# Side-chain replacements in a minibinder for a 3'-5' exoribonuclease

Our target was a 3'-5' exoribonuclease from Oxalobacteraceae, and the sequence used may represent a single domain of it.

Target sequence: MEEKTRMKIFIDTEYTNLHAPGLISIGLVAETGEEAYFEVEYDANECSEFVRAVVVPLLGHEPNAIVQKHSLAALLRTWLEIVRPRRQDITICFDSQTDWDLLIVALNYQVPPWVEPRNVCYEIGDLLYQDFFAREGLPEHHALYDARANAYAFRERIAPIEVIGSERD

The site centered on a helical stretch of the target carrying A74, L75, T78, W79, E81, I82 and V83. Beside it lay strand residues E34, E35 and F38, and loop residues R84 and R86.

We began with this 78-residue minibinder: MYTLRIKMKSPDLLEEALGILLVKRLQDELGDFEMKADFLTTEAELEGVSEEDIEEVIRRLREEFPDVEIEIEVEEED

Co-folded model of the target and the binder:
Amino acid sequence: MEEKTRMKIFIDTEYTNLHAPGLISIGLVAETGEEAYFEVEYDANECSEFVRAVVVPLLGHEPNAIVQKHSLAALLRTWLEIVRPRRQDITICFDSQTDWDLLIVALNYQVPPWVEPRNVCYEIGDLLYQDFFAREGLPEHHALYDARANAYAFRERIAPIEVIGSERD
Amino acid sequence: MYTLRIKMKSPDLLEEALGILLVKRLQDELGDFEMKADFLTTEAELEGVSEEDIEEVIRRLREEFPDVEIEIEVEEED
């Protein structure tokens, strides 16, 4: 049986707090190398102490990435269409449900029919994830850099029953 | 055959991105040229483009985005 291959896009978000998250930024990294990164206005009073100390100082260094909230859905859809290979569907890979929930909100609850979610938290290797930041010299807790780290550290798990055939000459 | 480089120049990032999306859709319509796009700089590079296809891409961009400045560079391939 052949299995349809979907192109993977790795995402990460930064958000104000854990209990009622408001989106601050989103990074998207296609397995083919294309990237997108957006920062939106957020309520500073909703930010946790961690977010104020760690996330906020990393914002604002790419002014062209700062966009209005009302434009974000269209920008996200446009980028997804630009990077979508001909006749392929897309899998959005995330390591936290919150990332996917915030993407849905950012898309105004209108997810393209050719996009599906995939939680890949068990497929992101902790050692590889840390190796990415050590090699690149980048800070953690930036949505684009974290999405890059997810893409770098992702390893597809092989189902035990289906592996045997690929080992024969 | 030619290499075509296009940059959409608008104060509105979405308008720039929509121009790049039109080029992507024209690749699907017109056929066999390759395309690379950079969303951060809002540029597209088309490789292996015929003169006829260049003219069509430019015509469609100007029709759809009549008020947007478009930078165009064309280099002949051998």

Every structure and binding change here was predicted by a computational model, and none was observed experimentally.

The binder's first helix supplied most of the starting interface. Its L13, L14, I20 and L21 lay against the target's helix, while its K24, R25, Q27 and D28 made polar contacts between target E81 and R86. From a binder loop, F39 reached target F38, W79 and I82.

All replacements were in the binder. Each mutant was built on and compared with the baseline, meaning the best design up to that point.

## L21M and Q27W

The first mutant, L21M with Q27W, was predicted to bind far worse. Binder L21 had rested against target T78, E81 and I82, and Q27 had made a backbone hydrogen bond with target R86. The mutant could not be placed reliably on the target, and either replacement might have been responsible.

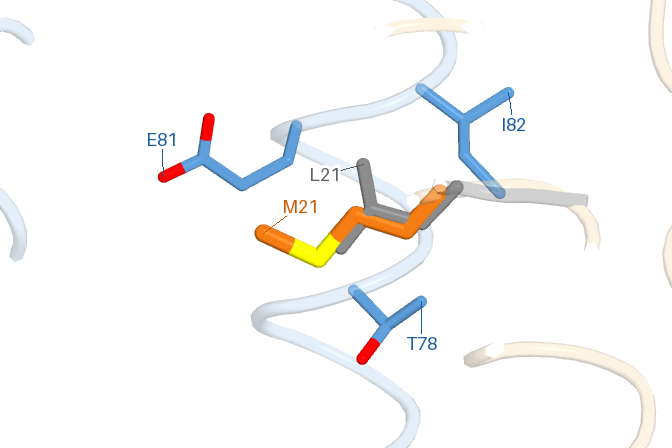
L21M is shown near target T78, E81 and I82, with the old side chain gray, the new one orange and target residues blue. In every panel, a dashed line is a polar contact in that particular model; the discussion ignores those that don't recur across predictions.

## D28E and M35F

Together, D28E and M35F came out ahead in the prediction. Position 28 lost its salt bridge to target R86, while position 35, on the binder's second strand, went from no lasting contact to grazing target I82. Binder K24 also gained a hydrogen bond to the backbone of target E81. We could not divide the credit, and both replacements entered the baseline.

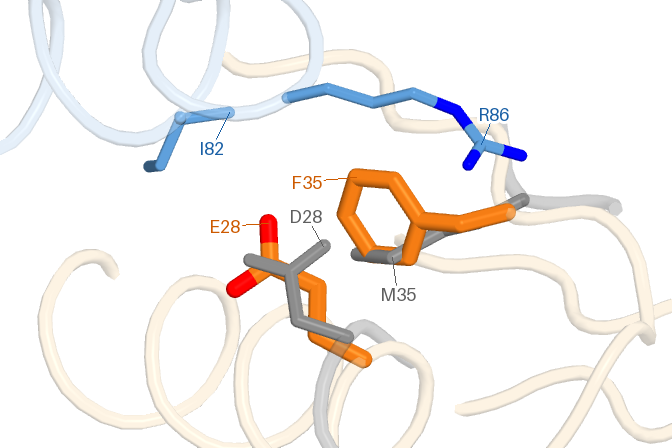
D28E and M35F are shown with target I82 and R86.

## I20V

I20V left predicted binding about the same. Valine, one carbon smaller, still met target I82, although binder L13 lost a contact with target F38. A slightly smaller hydrophobic residue seemed tolerable here, but the baseline kept I20.

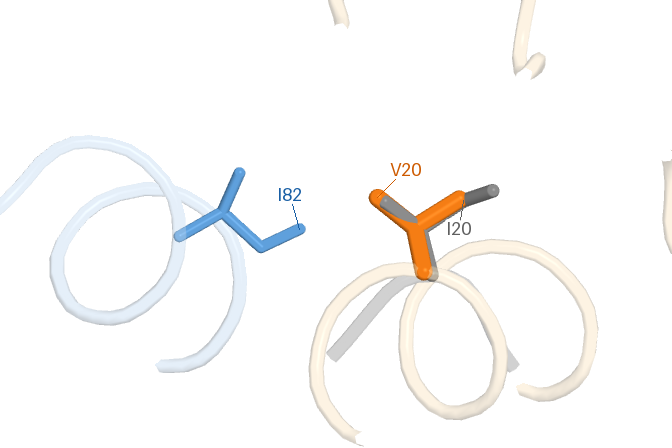
I20V is shown beside target I82.

## A17H

A17H was computed to be unfavorable. The alanine, in the binder's first helix, had only brushed target L75, T78 and I82, whereas histidine pressed against F38 and L75. Binder L13 and F39 both lost target F38, and F39 picked up target E34 and V83. A polar ring may have been poorly suited to such greasy surroundings, and we set it aside.

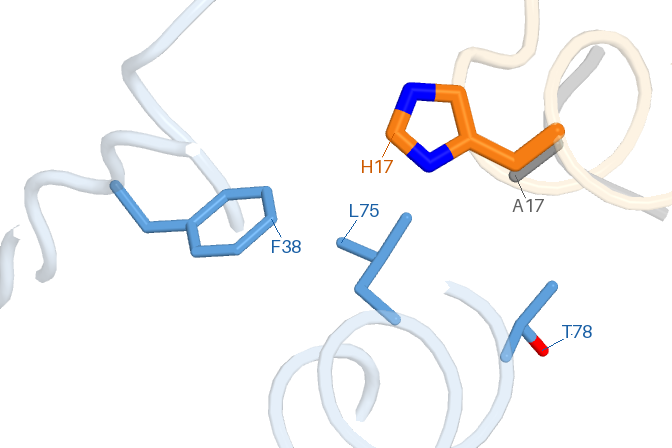
A17H is shown with target F38, L75 and T78.

## A17W

At the same position, A17W was predicted to improve binding. Like histidine, tryptophan met target F38 and L75, but it also reached W79. Again binder L13 and F39 gave up target F38, and F39 gained V83. The larger, more hydrophobic ring plausibly covered enough nonpolar surface to repay that rearrangement. W17 joined the baseline.

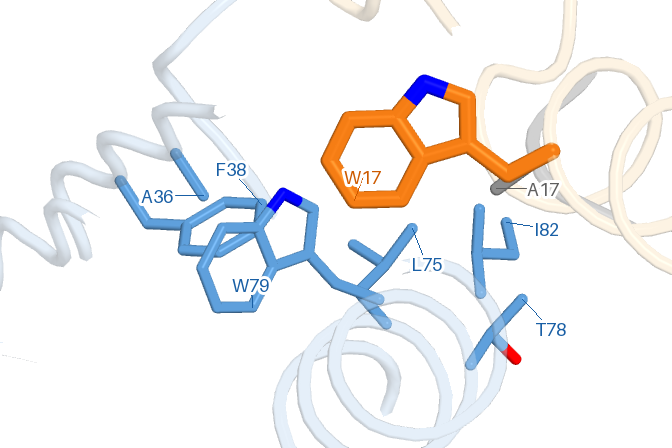
A17W is shown among target residues including F38, L75, W79 and I82.

## V49I

The prediction for V49I was essentially unchanged. This position, on the binder's third strand, made no lasting target contact with either side chain. Binder K24 lost its hydrogen bond to the backbone of target I82, with no apparent net cost. V49 stayed.

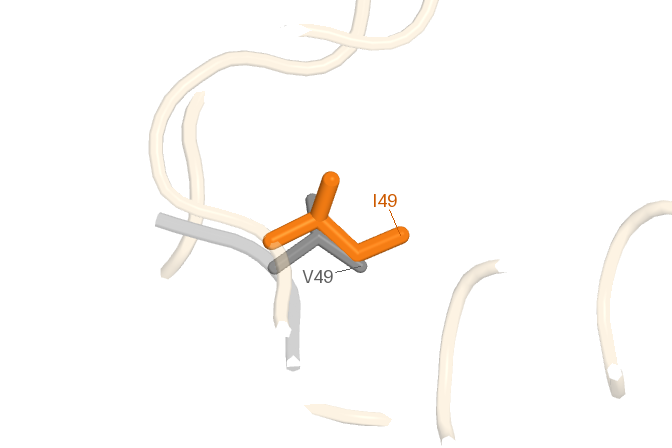
V49I is shown with no target residue close enough to draw.

## L21R

L21R came out far behind in the prediction. Leucine had fitted against target T78, E81 and I82, but with arginine no dependable bound arrangement emerged. Although target E81 offered an opposite charge, the position probably needed a compact nonpolar group beside I82. We kept L21.

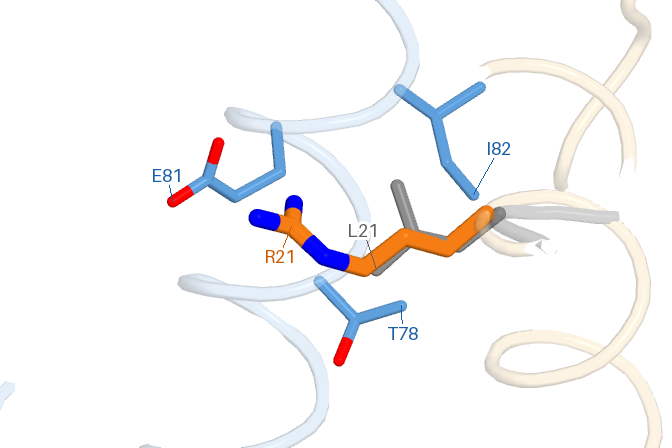
L21R, laid onto the earlier design's pose, is shown with target T78, E81 and I82.

## L18Y

The L18Y mutant was predicted to bind worse and was dropped. Leucine and tyrosine alike only skimmed target T78 from the binder's first helix, so the contacts did not explain the loss.

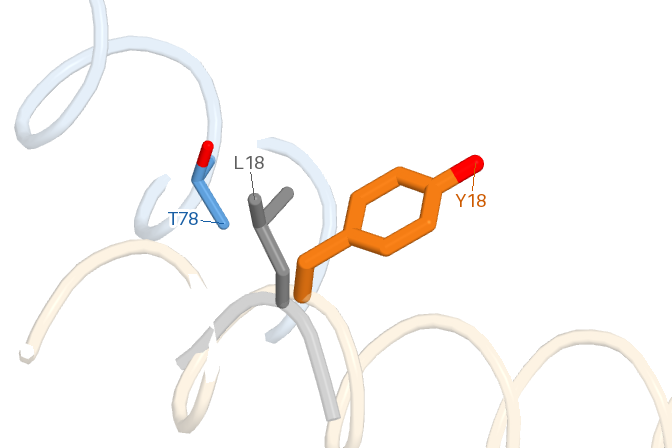
L18Y is shown near target T78.

## L14Q

L14Q was computed to be strongly unfavorable. Binder L14 had covered target A74 and L75, and the mutant had no trustworthy placement. Those small and aliphatic target side chains offer an amide no hydrogen-bond partner, which may have contributed. L14 remained.

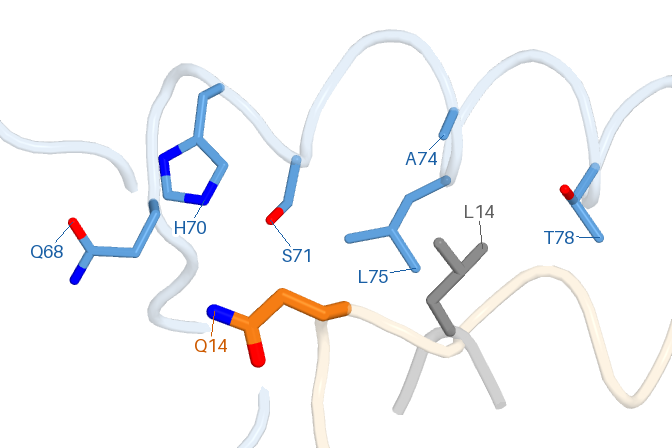
L14Q, laid onto the earlier design's pose, is shown with target residues including A74, L75 and T78.

## I20W and L21N

Combining I20W with L21N was predicted to impair binding severely. Tryptophan made only glancing contact with target I82, where isoleucine had sat firmly. Asparagine kept I82 and hydrogen-bonded to target E81 but lost T78, and binder K24 lost its bond to the E81 backbone. Poorer hydrophobic coverage was a likely cause, though neither replacement could be singled out. Both were discarded.

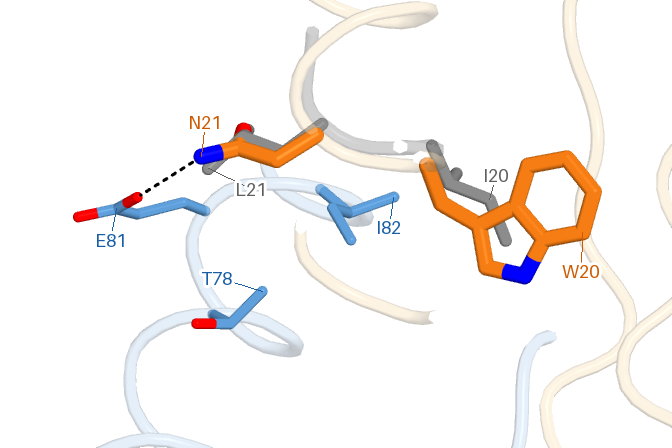
I20W and L21N are shown with target T78, E81 and I82.

## L13F

With L13F, the binder fell far behind in the prediction. Phenylalanine lay against target L75 just as leucine had, so the contacts left the drop unexplained. A rigid ring may have fitted this end of the helix less well, and we retained L13.

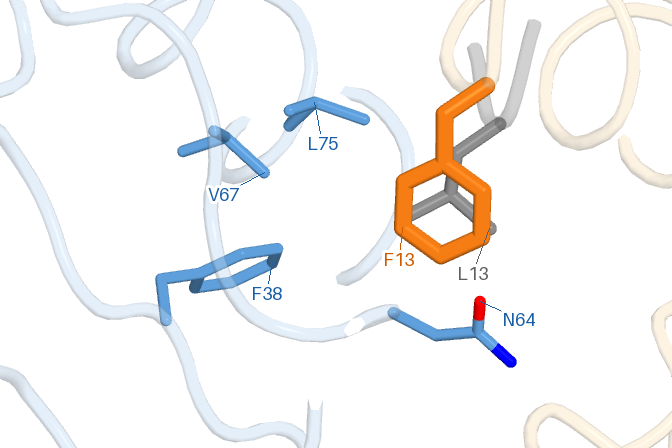
L13F is shown with target F38, N64, V67 and L75.

## K24F

K24F was predicted to bind much worse. Binder K24 had leaned on target I82 and hydrogen-bonded to the backbone of E81, I82 and R84. Carbonyls exposed at the end of a helix suit lysine's positive tip, and phenylalanine has no equivalent donor. That loss probably explained why the mutant found no convincing position on the target. The lysine stayed.

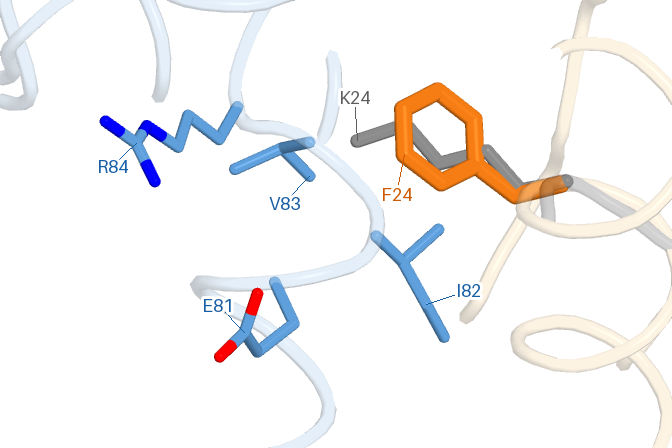
K24F, laid onto the earlier design's pose, is shown with target E81, I82, V83 and R84.

## L14M

L14M was computed to be highly unfavorable and was not kept. Methionine preserved leucine's contacts with target A74 and L75 and even added T78, so the contacts alone gave no reason. Taken with the glutamine result, this suggested that leucine's branched shape mattered as well as its hydrophobicity.

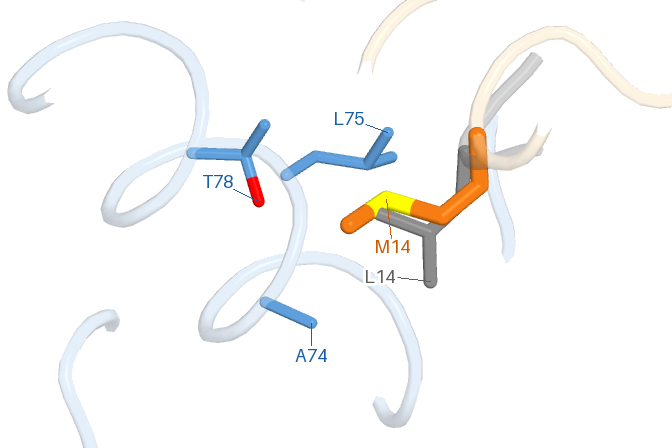
L14M is shown against target A74, L75 and T78.

## L18F and K24R

The pair L18F and K24R came out far behind in the prediction. Phenylalanine made fuller contact with target T78 than leucine had. Arginine touched target P85 and kept the bond to the I82 backbone, but lost those to E81 and R84. Binder E28 gained a bond to the backbone of target R86, while binder R25 came near the like-charged target R87. The diminished bonding at position 24 was a plausible cause, but L18F could also have contributed. Neither was carried forward.

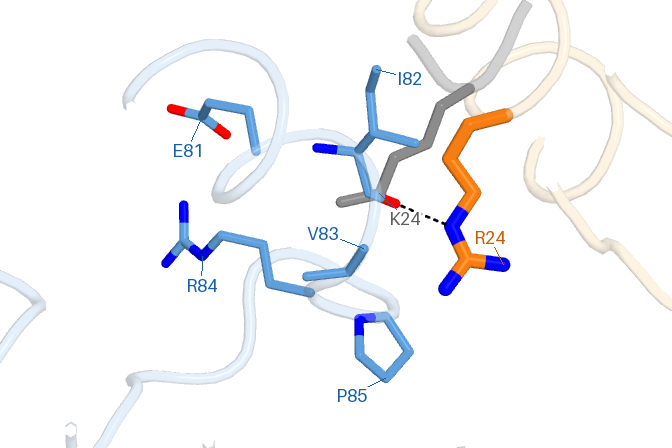
K24R is shown with target E81 through P85.

## L14Y

L14Y was predicted to impair binding greatly. Leucine's fit against target A74 and L75 gave way to a complex that could not be modelled with confidence. Tyrosine may have been too bulky, consistent with a position selective for shape. L14 was again retained.

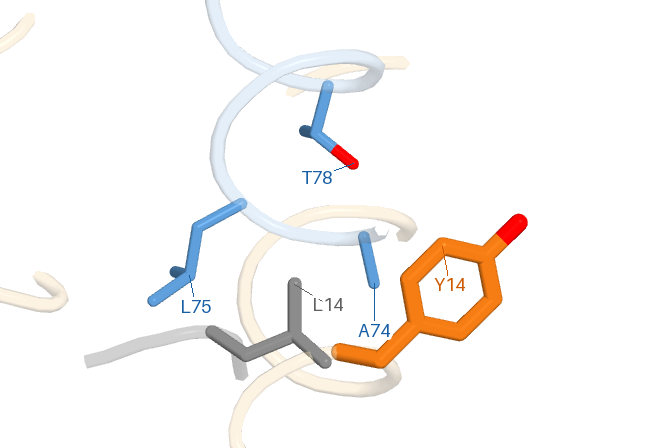
L14Y is shown with target A74, L75 and T78.

## W17L and R25D

W17L with R25D came out about level in the prediction. Leucine met target T78 and I82 in place of tryptophan's F38, L75 and W79, and aspartate gave up arginine's salt bridge to target E81. Neither the ring nor the salt bridge appeared indispensable, although opposing effects might have cancelled. The baseline kept W17 and R25.

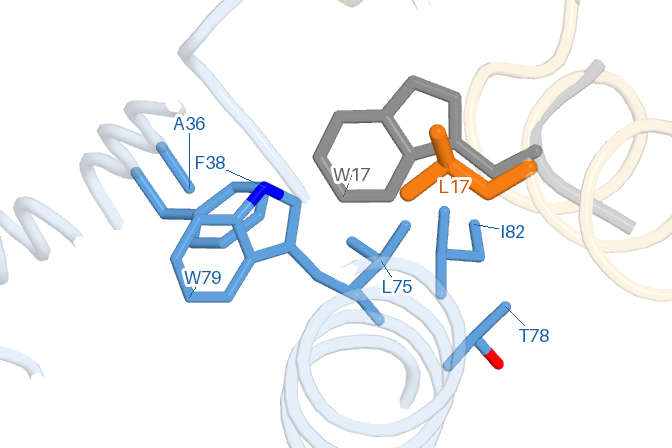
W17L is shown with target residues including F38, L75, T78, W79 and I82.

## E45I

The E45I mutant was predicted to bind better. Neither side chain, on the binder's third strand, held any lasting contact with the target, so the interface did not explain the gain. Isoleucine favors strands and may have steadied the binder's own fold. I45 entered the baseline.

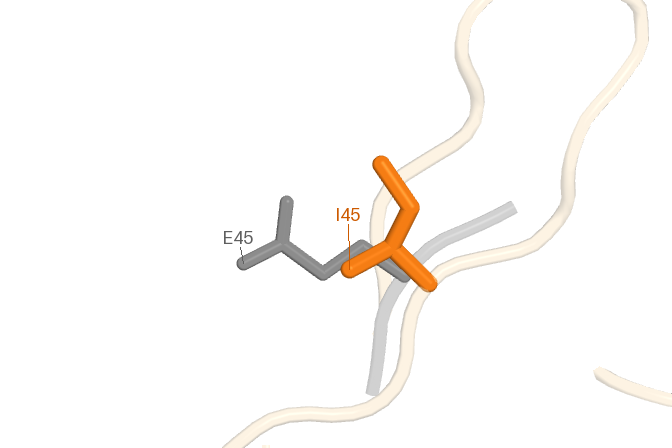
E45I is shown with no target residue near enough to draw.

## L18Q and A37R

L18Q with A37R was computed to be very unfavorable. Glutamine skimmed target T78 much as leucine had. On the binder's second strand, arginine lost alanine's light touch on target I82, and nearby binder F39 lost target E34, W79 and V83. Disturbing F39 may have been the costly event, though we could not assign it to one replacement. Both were left out.

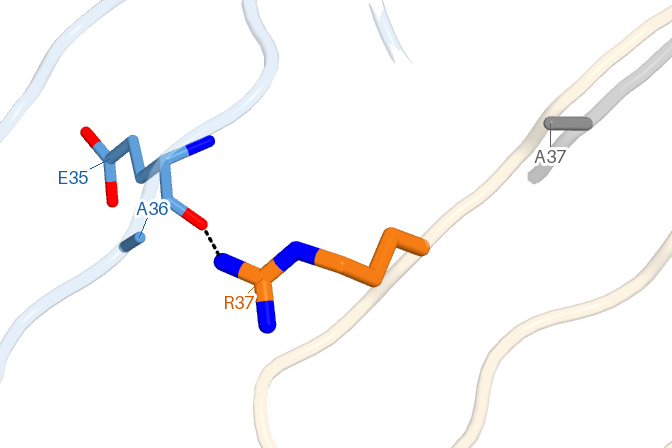
A37R is shown near target E35 and A36, with the old binder laid onto the new pose.

## The resulting design

The best design overall carried A17W, D28E, M35F and E45I. It was predicted to bind far better than the starting binder, with a confidently modelled interface.

Final sequence: MYTLRIKMKSPDLLEEWLGILLVKRLQEELGDFEFKADFLTTEAILEGVSEEDIEEVIRRLREEFPDVEIEIEVEEED

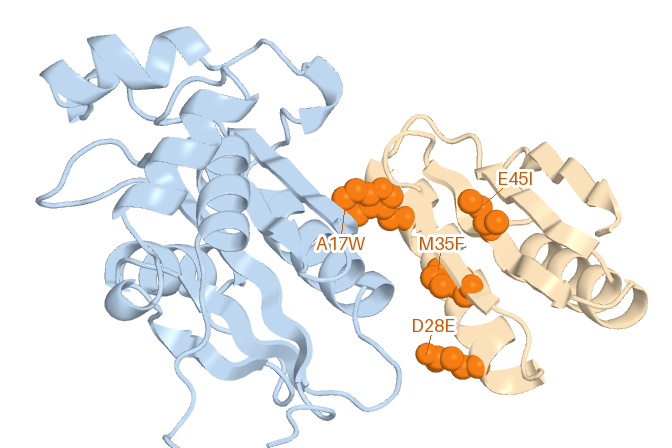
The whole final complex is shown with the target pale blue, the binder pale orange and the side chains that differ from the start as orange spheres.

## What this target wants from a binder

The predictions favored a closely fitted hydrophobic face. Binder L13 and L14 covered target L75, with L14 also on A74, and leucine beat every alternative tried at either position. Position 17 suited a sizeable hydrophobic residue, with tryptophan spanning target F38, L75, W79 and I82. Binder I20, L21, F35 and F39 gathered around target I82, and F39 also reached E34, W79 and V83. Position 20 accepted valine, while position 21 fared best as leucine.

Among polar contacts, the predictions most clearly favored binder K24, bonded to the backbone of target E81, I82 and R84. Binder R25 paired with target E81, and E28 ended up touching R86 through a backbone hydrogen bond, but a salt bridge did not appear essential at either position. Away from the interface, isoleucine was favored over glutamate at binder position 45.

The predictions argued against phenylalanine at binder positions 13 and 24, replacing L14, histidine at 17, tyrosine at 18 and arginine at 21. They also counseled caution with changes that displaced binder F39 from target W79.